# Designing a minibinder for ribosomal protein uS15

How does a small protein grip a surface where positively charged arginines sit among hydrophobic side chains? The charges need water or a polar partner, while their greasy neighbors favor burial. That is the problem posed by our target, small ribosomal subunit protein uS15 from Tropheryma whipplei.

Here is the target: MARKLDMDKGAIISEYGLSKGDTGSPEVQIALLTARIARLTQHLKEHSFDHHSRRGLMLMVGRRRRLLSYLHGVDVSRYRAILSNLGLRR

And here is the starting binder, 68 residues forming two helices and an acidic tail: MSIYDILEIIAEILFGILKRLSREIRRLAREGKDEERRRRLEEIRGKVSTLWDIVKMILIENPGDDDD

Folding the sequences together gives this model.
Amino acid sequence: MARKLDMDKGAIISEYGLSKGDTGSPEVQIALLTARIARLTQHLKEHSFDHHSRRGLMLMVGRRRRLLSYLHGVDVSRYRAILSNLGLRR
Amino acid sequence: MSIYDILEIIAEILFGILKRLSREIRRLAREGKDEERRRRLEEIRGKVSTLWDIVKMILIENPGDDDD
């Protein structure tokens, strides 16, 4: 089936955090947003005119984009690493 | 201003149009009149939704401002 959208929050924090218990780093936030974006994208395929969910999706996509832009500006190695780890193009 | 900033604005505009179309379609359905107009609005909404989907997928697949 499609790549799993139900990745556990604890697993994401553990895998993408900079340290044990890291819940606030850009990498963790980007990974969490990526999982949520995928879930909501699938939801909208089934509920095409759920406008609350459309708004939520666009807000999350924008937030992730700005976090990536922030990370790119402060540490290009971390930026490239998170893109690679999540399979994101850029 | 990047192309992705522009696409975000376009998505907001398309979203507003979708909301208005959905509201009018619901109104016509409740009244049970003007079936041809409701059908035309549903067709337009489908096209606008397709455009929104395209813009959304571009934004999802290109999450960063890329300096390539």

Every structure and outcome we discuss comes from computation, with nothing measured at the bench. Each mutant is built on the best design so far, the template, and compared with it. Residues belong to the binder unless I assign them to the target.

1. We begin with tyrosine 4 to leucine, leucine 18 to methionine, lysine 19 to aspartate and lysine 33 to leucine. The modeled complex suggests essentially unchanged binding, so the template stays. Leu4 still lies against target Arg65. Position 18 moves from target Arg54 to target His51, which position 19 releases, and position 33 remains outside the interface.

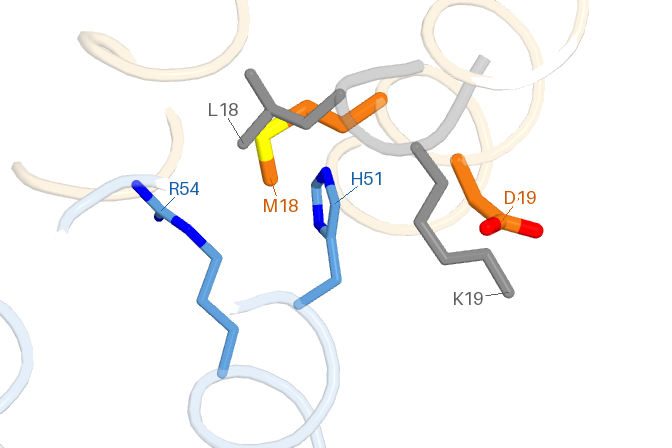
Leucine 18 to methionine and lysine 19 to aspartate near target His51 and Arg54, with old side chains gray, new ones orange and target residues blue. Each close-up shows one of several predicted models, with close polar atoms joined by dashes; only those that persist from model to model count as bonds in the text.

2. The mutant with arginine 45 to tryptophan, isoleucine 60 to methionine, proline 63 to methionine and aspartate 66 to leucine probably binds worse, by prediction. The binder shifts. Met60 keeps target Val61 but loses target Ile37 and Arg64, and Leu66 gives up a salt bridge to target Arg90. New tail contacts apparently fail to compensate.

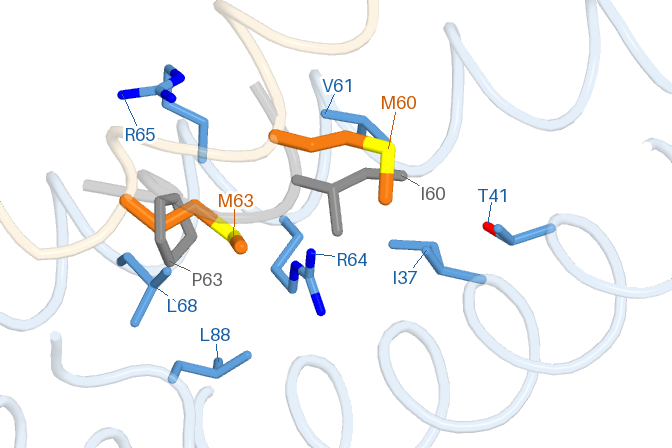
Proline 63 to methionine and isoleucine 60 to methionine, with target Ile37, Val61, Arg64 and Leu68.

3. For lysine 56 to tryptophan, proline 63 to isoleucine and aspartate 65 to threonine, predicted affinity is compromised. Trp56 covers target Leu57, Met58 and Val61, but position 63 leaves target Leu68 and Leu88, and Ile60 loses target Ile37. Those hydrophobic losses may outweigh the gain.

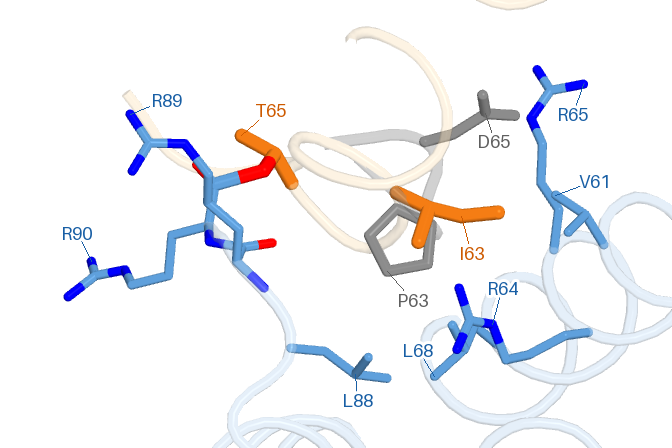
Proline 63 to isoleucine and aspartate 65 to threonine, with target Arg65, Leu68, Leu88 and Arg90.

4. After glycine 64 to threonine, modeled binding is tentatively improved. Glycine only grazes the target, whereas threonine rests against target Leu68, Tyr79 and Leu83 and makes a backbone hydrogen bond to target Arg65. Giving this loop position a side chain plausibly fills unused space. This mutant becomes the template.

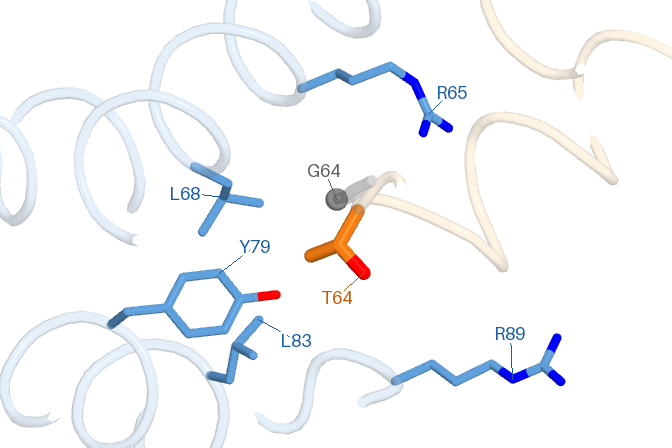
Glycine 64 to threonine, with target Arg65, Leu68, Tyr79 and Leu83.

5. With alanine 11 to isoleucine, tryptophan 52 to glutamate, isoleucine 60 to asparagine and glutamate 61 to tryptophan, the predicted interaction is severely undermined. No reliable complex emerges. In the template, Trp52 covers target Arg54 and Met58, and Ile60 meets target Ile37 and Val61, so making both polar may remove important packing.

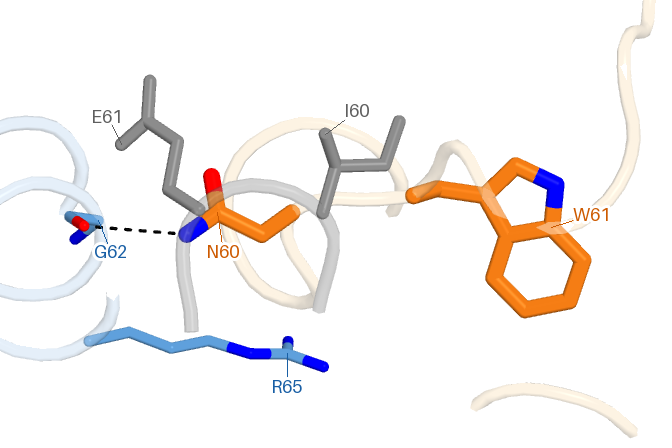
Isoleucine 60 to asparagine and glutamate 61 to tryptophan near target Gly62 and Arg65, with the template overlaid on the new pose.

6. Predicted affinity for phenylalanine 15 to histidine, leucine 18 to asparagine and serine 22 to histidine goes down. Phe15 spans target His51, Arg54, Arg55 and Met58, while the more polar His15 keeps only Arg55. Position 22 also loses its hydrogen bond to target His51. Either loss could contribute.

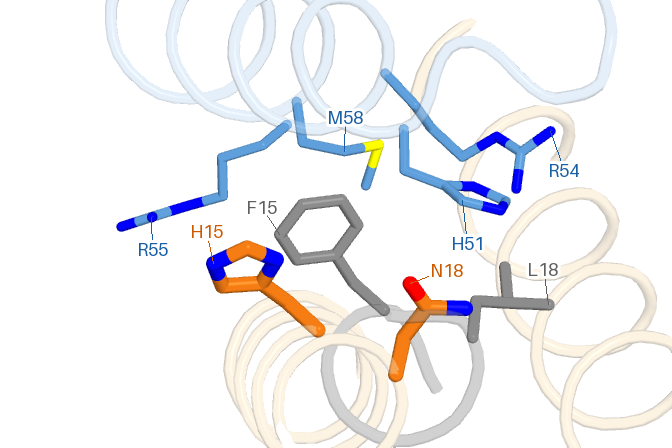
Phenylalanine 15 to histidine and leucine 18 to asparagine, with target His51, Arg54, Arg55 and Met58.

7. The modeled complex suggests that tyrosine 4 to lysine greatly loosens binding. The tyrosine ring lies against target Arg65, and with lysine the binder cannot be placed reliably. Bringing two positive charges together may be the trouble, at least in this template.

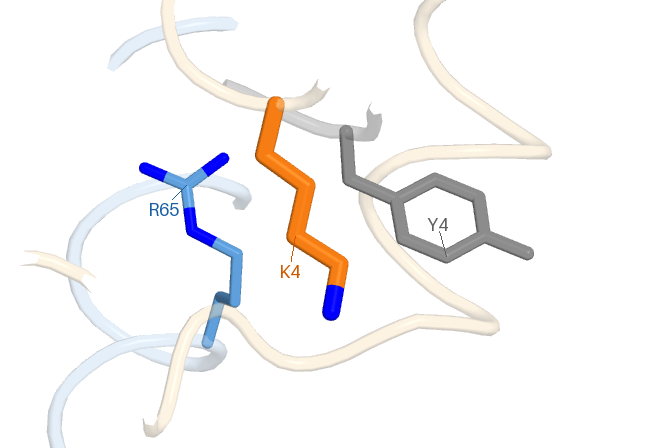
Tyrosine 4 to lysine, with target Arg65.

8. The mutant with alanine 11 to leucine, serine 22 to leucine, arginine 45 to tyrosine and isoleucine 60 to aspartate probably binds far worse, by prediction. Its placement is too uncertain to read contacts from. A charge facing hydrophobic target Ile37 and Val61 is one suspect, though no swap is isolated.

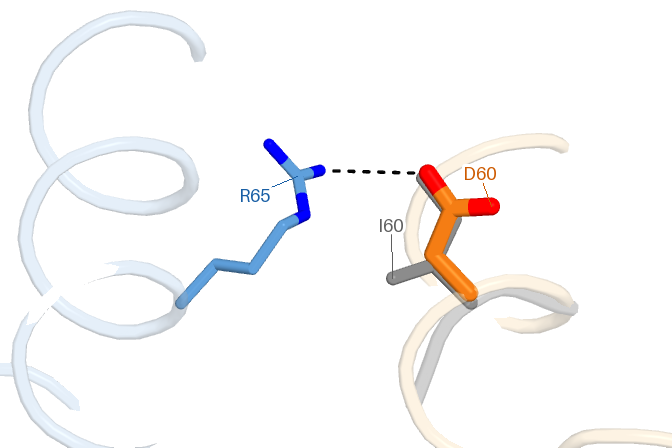
Isoleucine 60 to aspartate near target Arg65, with the template overlaid on the new pose.

9. For lysine 19 to glutamine, predicted affinity is essentially unaltered. Lysine leans on target His51, while glutamine just brushes target His51 and Arg55. That contact seems dispensable, and we keep the template.

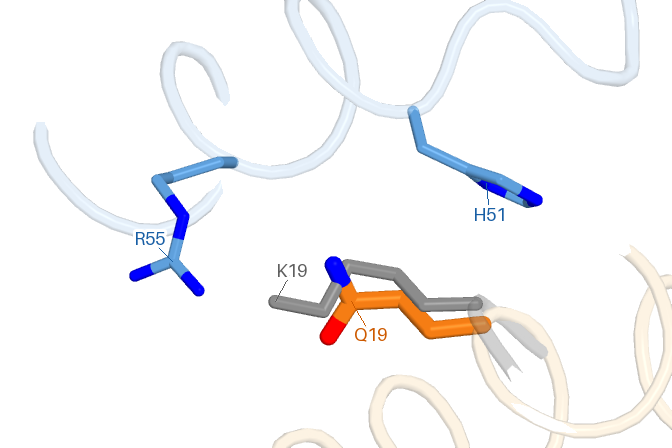
Lysine 19 to glutamine, with target His51 and Arg55.

10. After tyrosine 4 to lysine, phenylalanine 15 to histidine, arginine 45 to glutamine and glutamate 61 to aspartate, modeled binding appears sharply reduced. There is no dependable arrangement to inspect. Lys4 alone already harms this template, so we learn little about the other swaps.

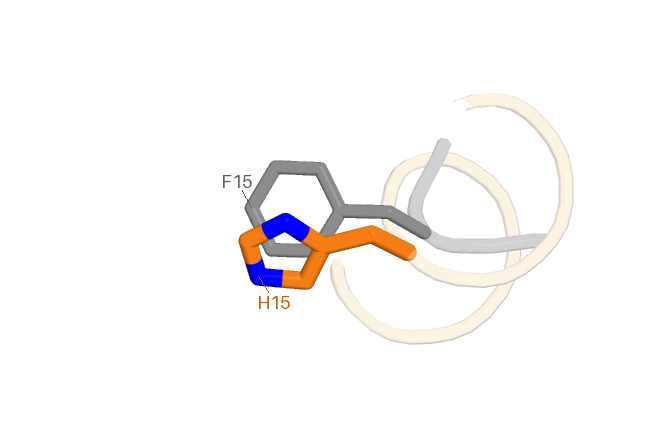
Phenylalanine 15 to histidine, with the template overlaid on the new pose.

11. With arginine 45 to valine, the predicted interaction is largely undisturbed. Arginine lies against target Phe49, whereas the shorter valine only skims target His51. Nearby contacts rearrange, and the long side chain appears unnecessary here. The template stays.

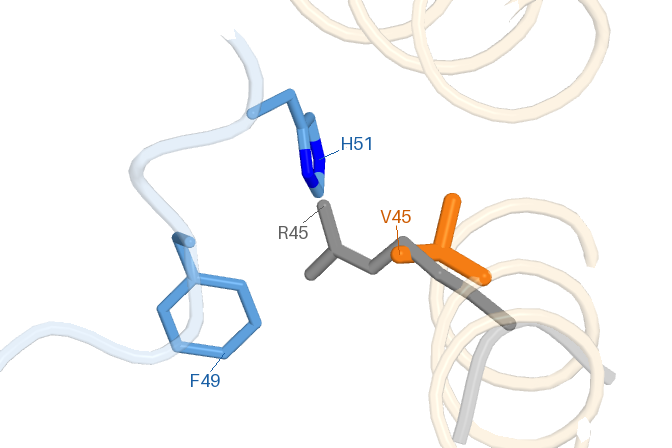
Arginine 45 to valine, with target Phe49 and His51.

12. Predicted affinity for leucine 59 to glutamate goes down steeply, leaving no trustworthy pose. Leu59 hydrogen-bonds to target Arg65 through backbone, which does not explain such a side-chain effect. Perhaps the end of the second helix needs a hydrophobic residue to hold its position.

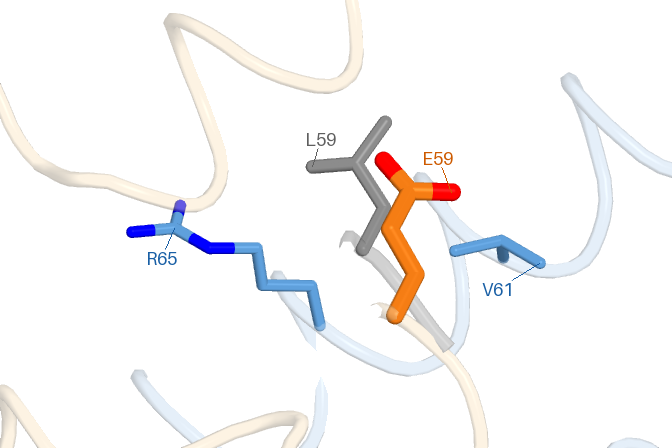
Leucine 59 to glutamate, with target Val61 and Arg65.

13. The modeled complex suggests that threonine 64 to aspartate hardly changes binding. Aspartate gives up target Leu68 and Leu83, but gains a hydrogen bond to target Tyr79 and a salt bridge to target Arg89. Polar contacts seem to substitute for hydrophobic ones, and Thr64 stays.

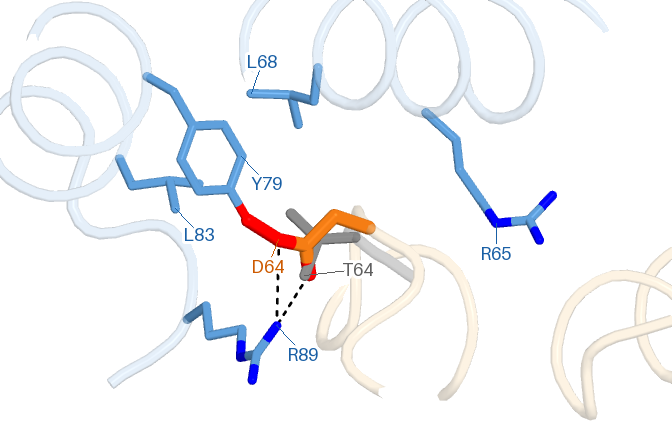
Threonine 64 to aspartate, with target Leu68, Tyr79, Leu83 and Arg89.

14. The serine 49 to aspartate mutant probably binds about equally, by prediction. A hydrogen bond to target Arg54 becomes a salt bridge, while contact with target Phe49 disappears and Phe15 loses target Met58. These changes may cancel, and the template stands.

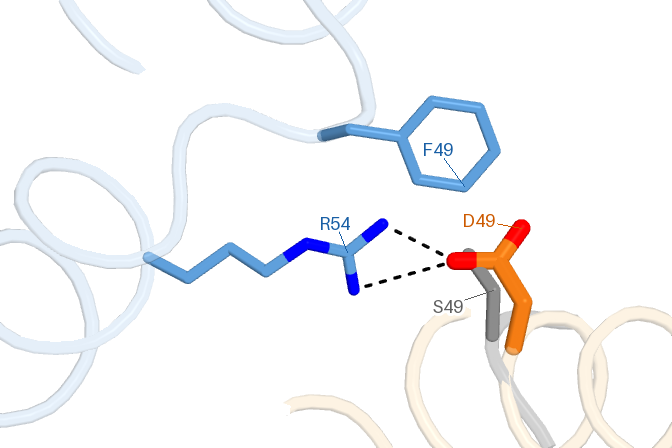
Serine 49 to aspartate, with target Phe49 and Arg54.

15. For serine 22 to aspartate, serine 49 to aspartate and aspartate 66 to glutamate, predicted affinity is improved. Asp22 keeps the hydrogen bond to target His51 and adds target Phe49, Asp49 pairs with target Arg54, and the previously unengaged position 66 reaches target His72 and Tyr79. Since Asp49 alone is neutral, at least one other swap seems necessary. All three enter the template.

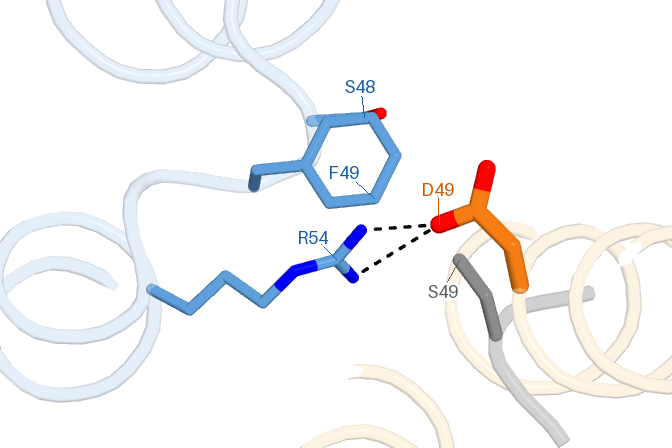
Serine 49 to aspartate, with target Ser48, Phe49 and Arg54.

16. After glutamate 12 to glutamine, modeled binding is tentatively unchanged. Neither side chain holds a lasting contact with the target in this comparison, which may be why removing the charge matters little. We keep Glu12.

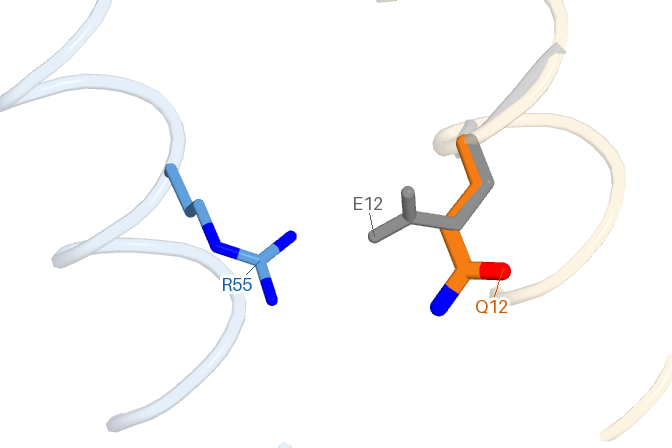
Glutamate 12 to glutamine, with target Arg55.

17. With tyrosine 4 to lysine, arginine 23 to alanine, lysine 56 to methionine and asparagine 62 to tyrosine, the predicted interaction is reinforced. Met56 keeps target Leu57 and Met58 and adds Val61, a sensible hydrophobic match. Position 62 trades a backbone hydrogen bond to target Arg65 for packing against target Arg89, while position 23 stays clear. Lys4, so damaging earlier, only grazes target Arg65, which now pairs with binder Asp5. We cannot tell which change makes it tolerable. All four swaps carry forward.

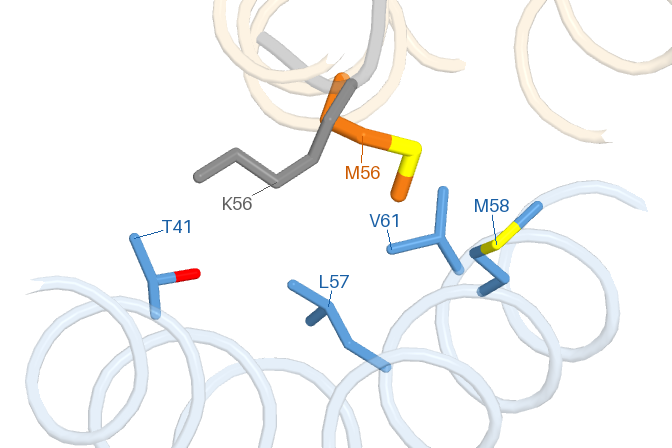
Lysine 56 to methionine, with target Thr41, Leu57, Met58 and Val61.

18. Predicted affinity for alanine 11 to tyrosine, leucine 59 to arginine and proline 63 to tryptophan goes down drastically, and the binder finds no convincing placement. Arg59 would bring positive charge near target Arg64 and Arg65, and tryptophan may not fit where proline meets target Leu68 and Leu88. Both explanations are conjecture.

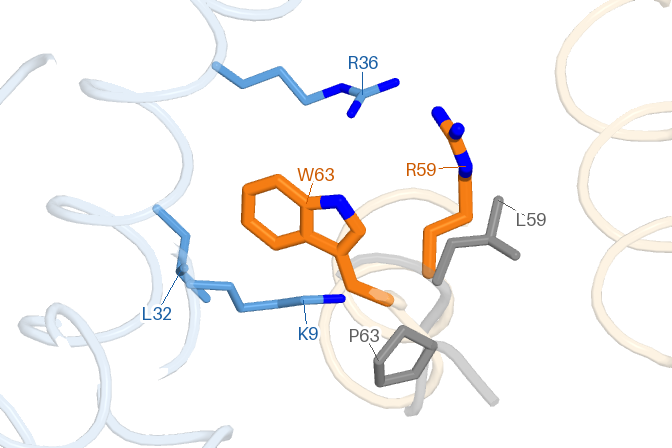
Proline 63 to tryptophan and leucine 59 to arginine near target Lys9, Leu32 and Arg36, with the template overlaid on the new pose.

The best design overall is mutant 17, which inherits the swaps of mutants 4 and 15 and is predicted to bind far better than the start, with a confidently modeled interface.

Here is its sequence: MSIKDILEIIAEILFGILKRLDAEIRRLAREGKDEERRRRLEEIRGKVDTLWDIVMMILIEYPTDEDD

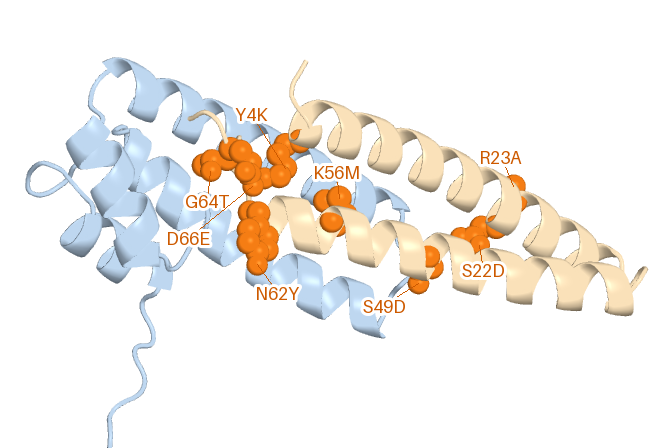
The final complex, with the target pale blue, the binder pale orange and side chains that differ from the start as orange spheres.

So what does this target want? The predictions favor a hydrophobic center: aromatic Phe15 and Trp52 over target Arg54 and Met58, Met56 across target Leu57, Met58 and Val61, and Ile60 against target Ile37 and Val61. In the loop, they favor Tyr62 beside target Arg89, Pro63 on target Leu68 and Leu88, and threonine or aspartate at 64 near target Tyr79. Around this center, acids meet polar partners, with Asp5 and Glu8 at target Arg65, Asp22 at target His51 and Asp49 at target Arg54. Only Thr64 shows a gain on its own, and the other gains belong to combinations.

Positions 12, 19 and 45 tolerate the single swaps tried. The predictions argue against charge at 59 and, on the evidence of combined swaps, against polar replacements at 15, 52 and 60 or bulkier residues at 11 and 63. Lysine at 4 is a risk that depends on the rest of the design. Even on this arginine-rich surface, they favor adding acids only where the hydrophobic center stays intact.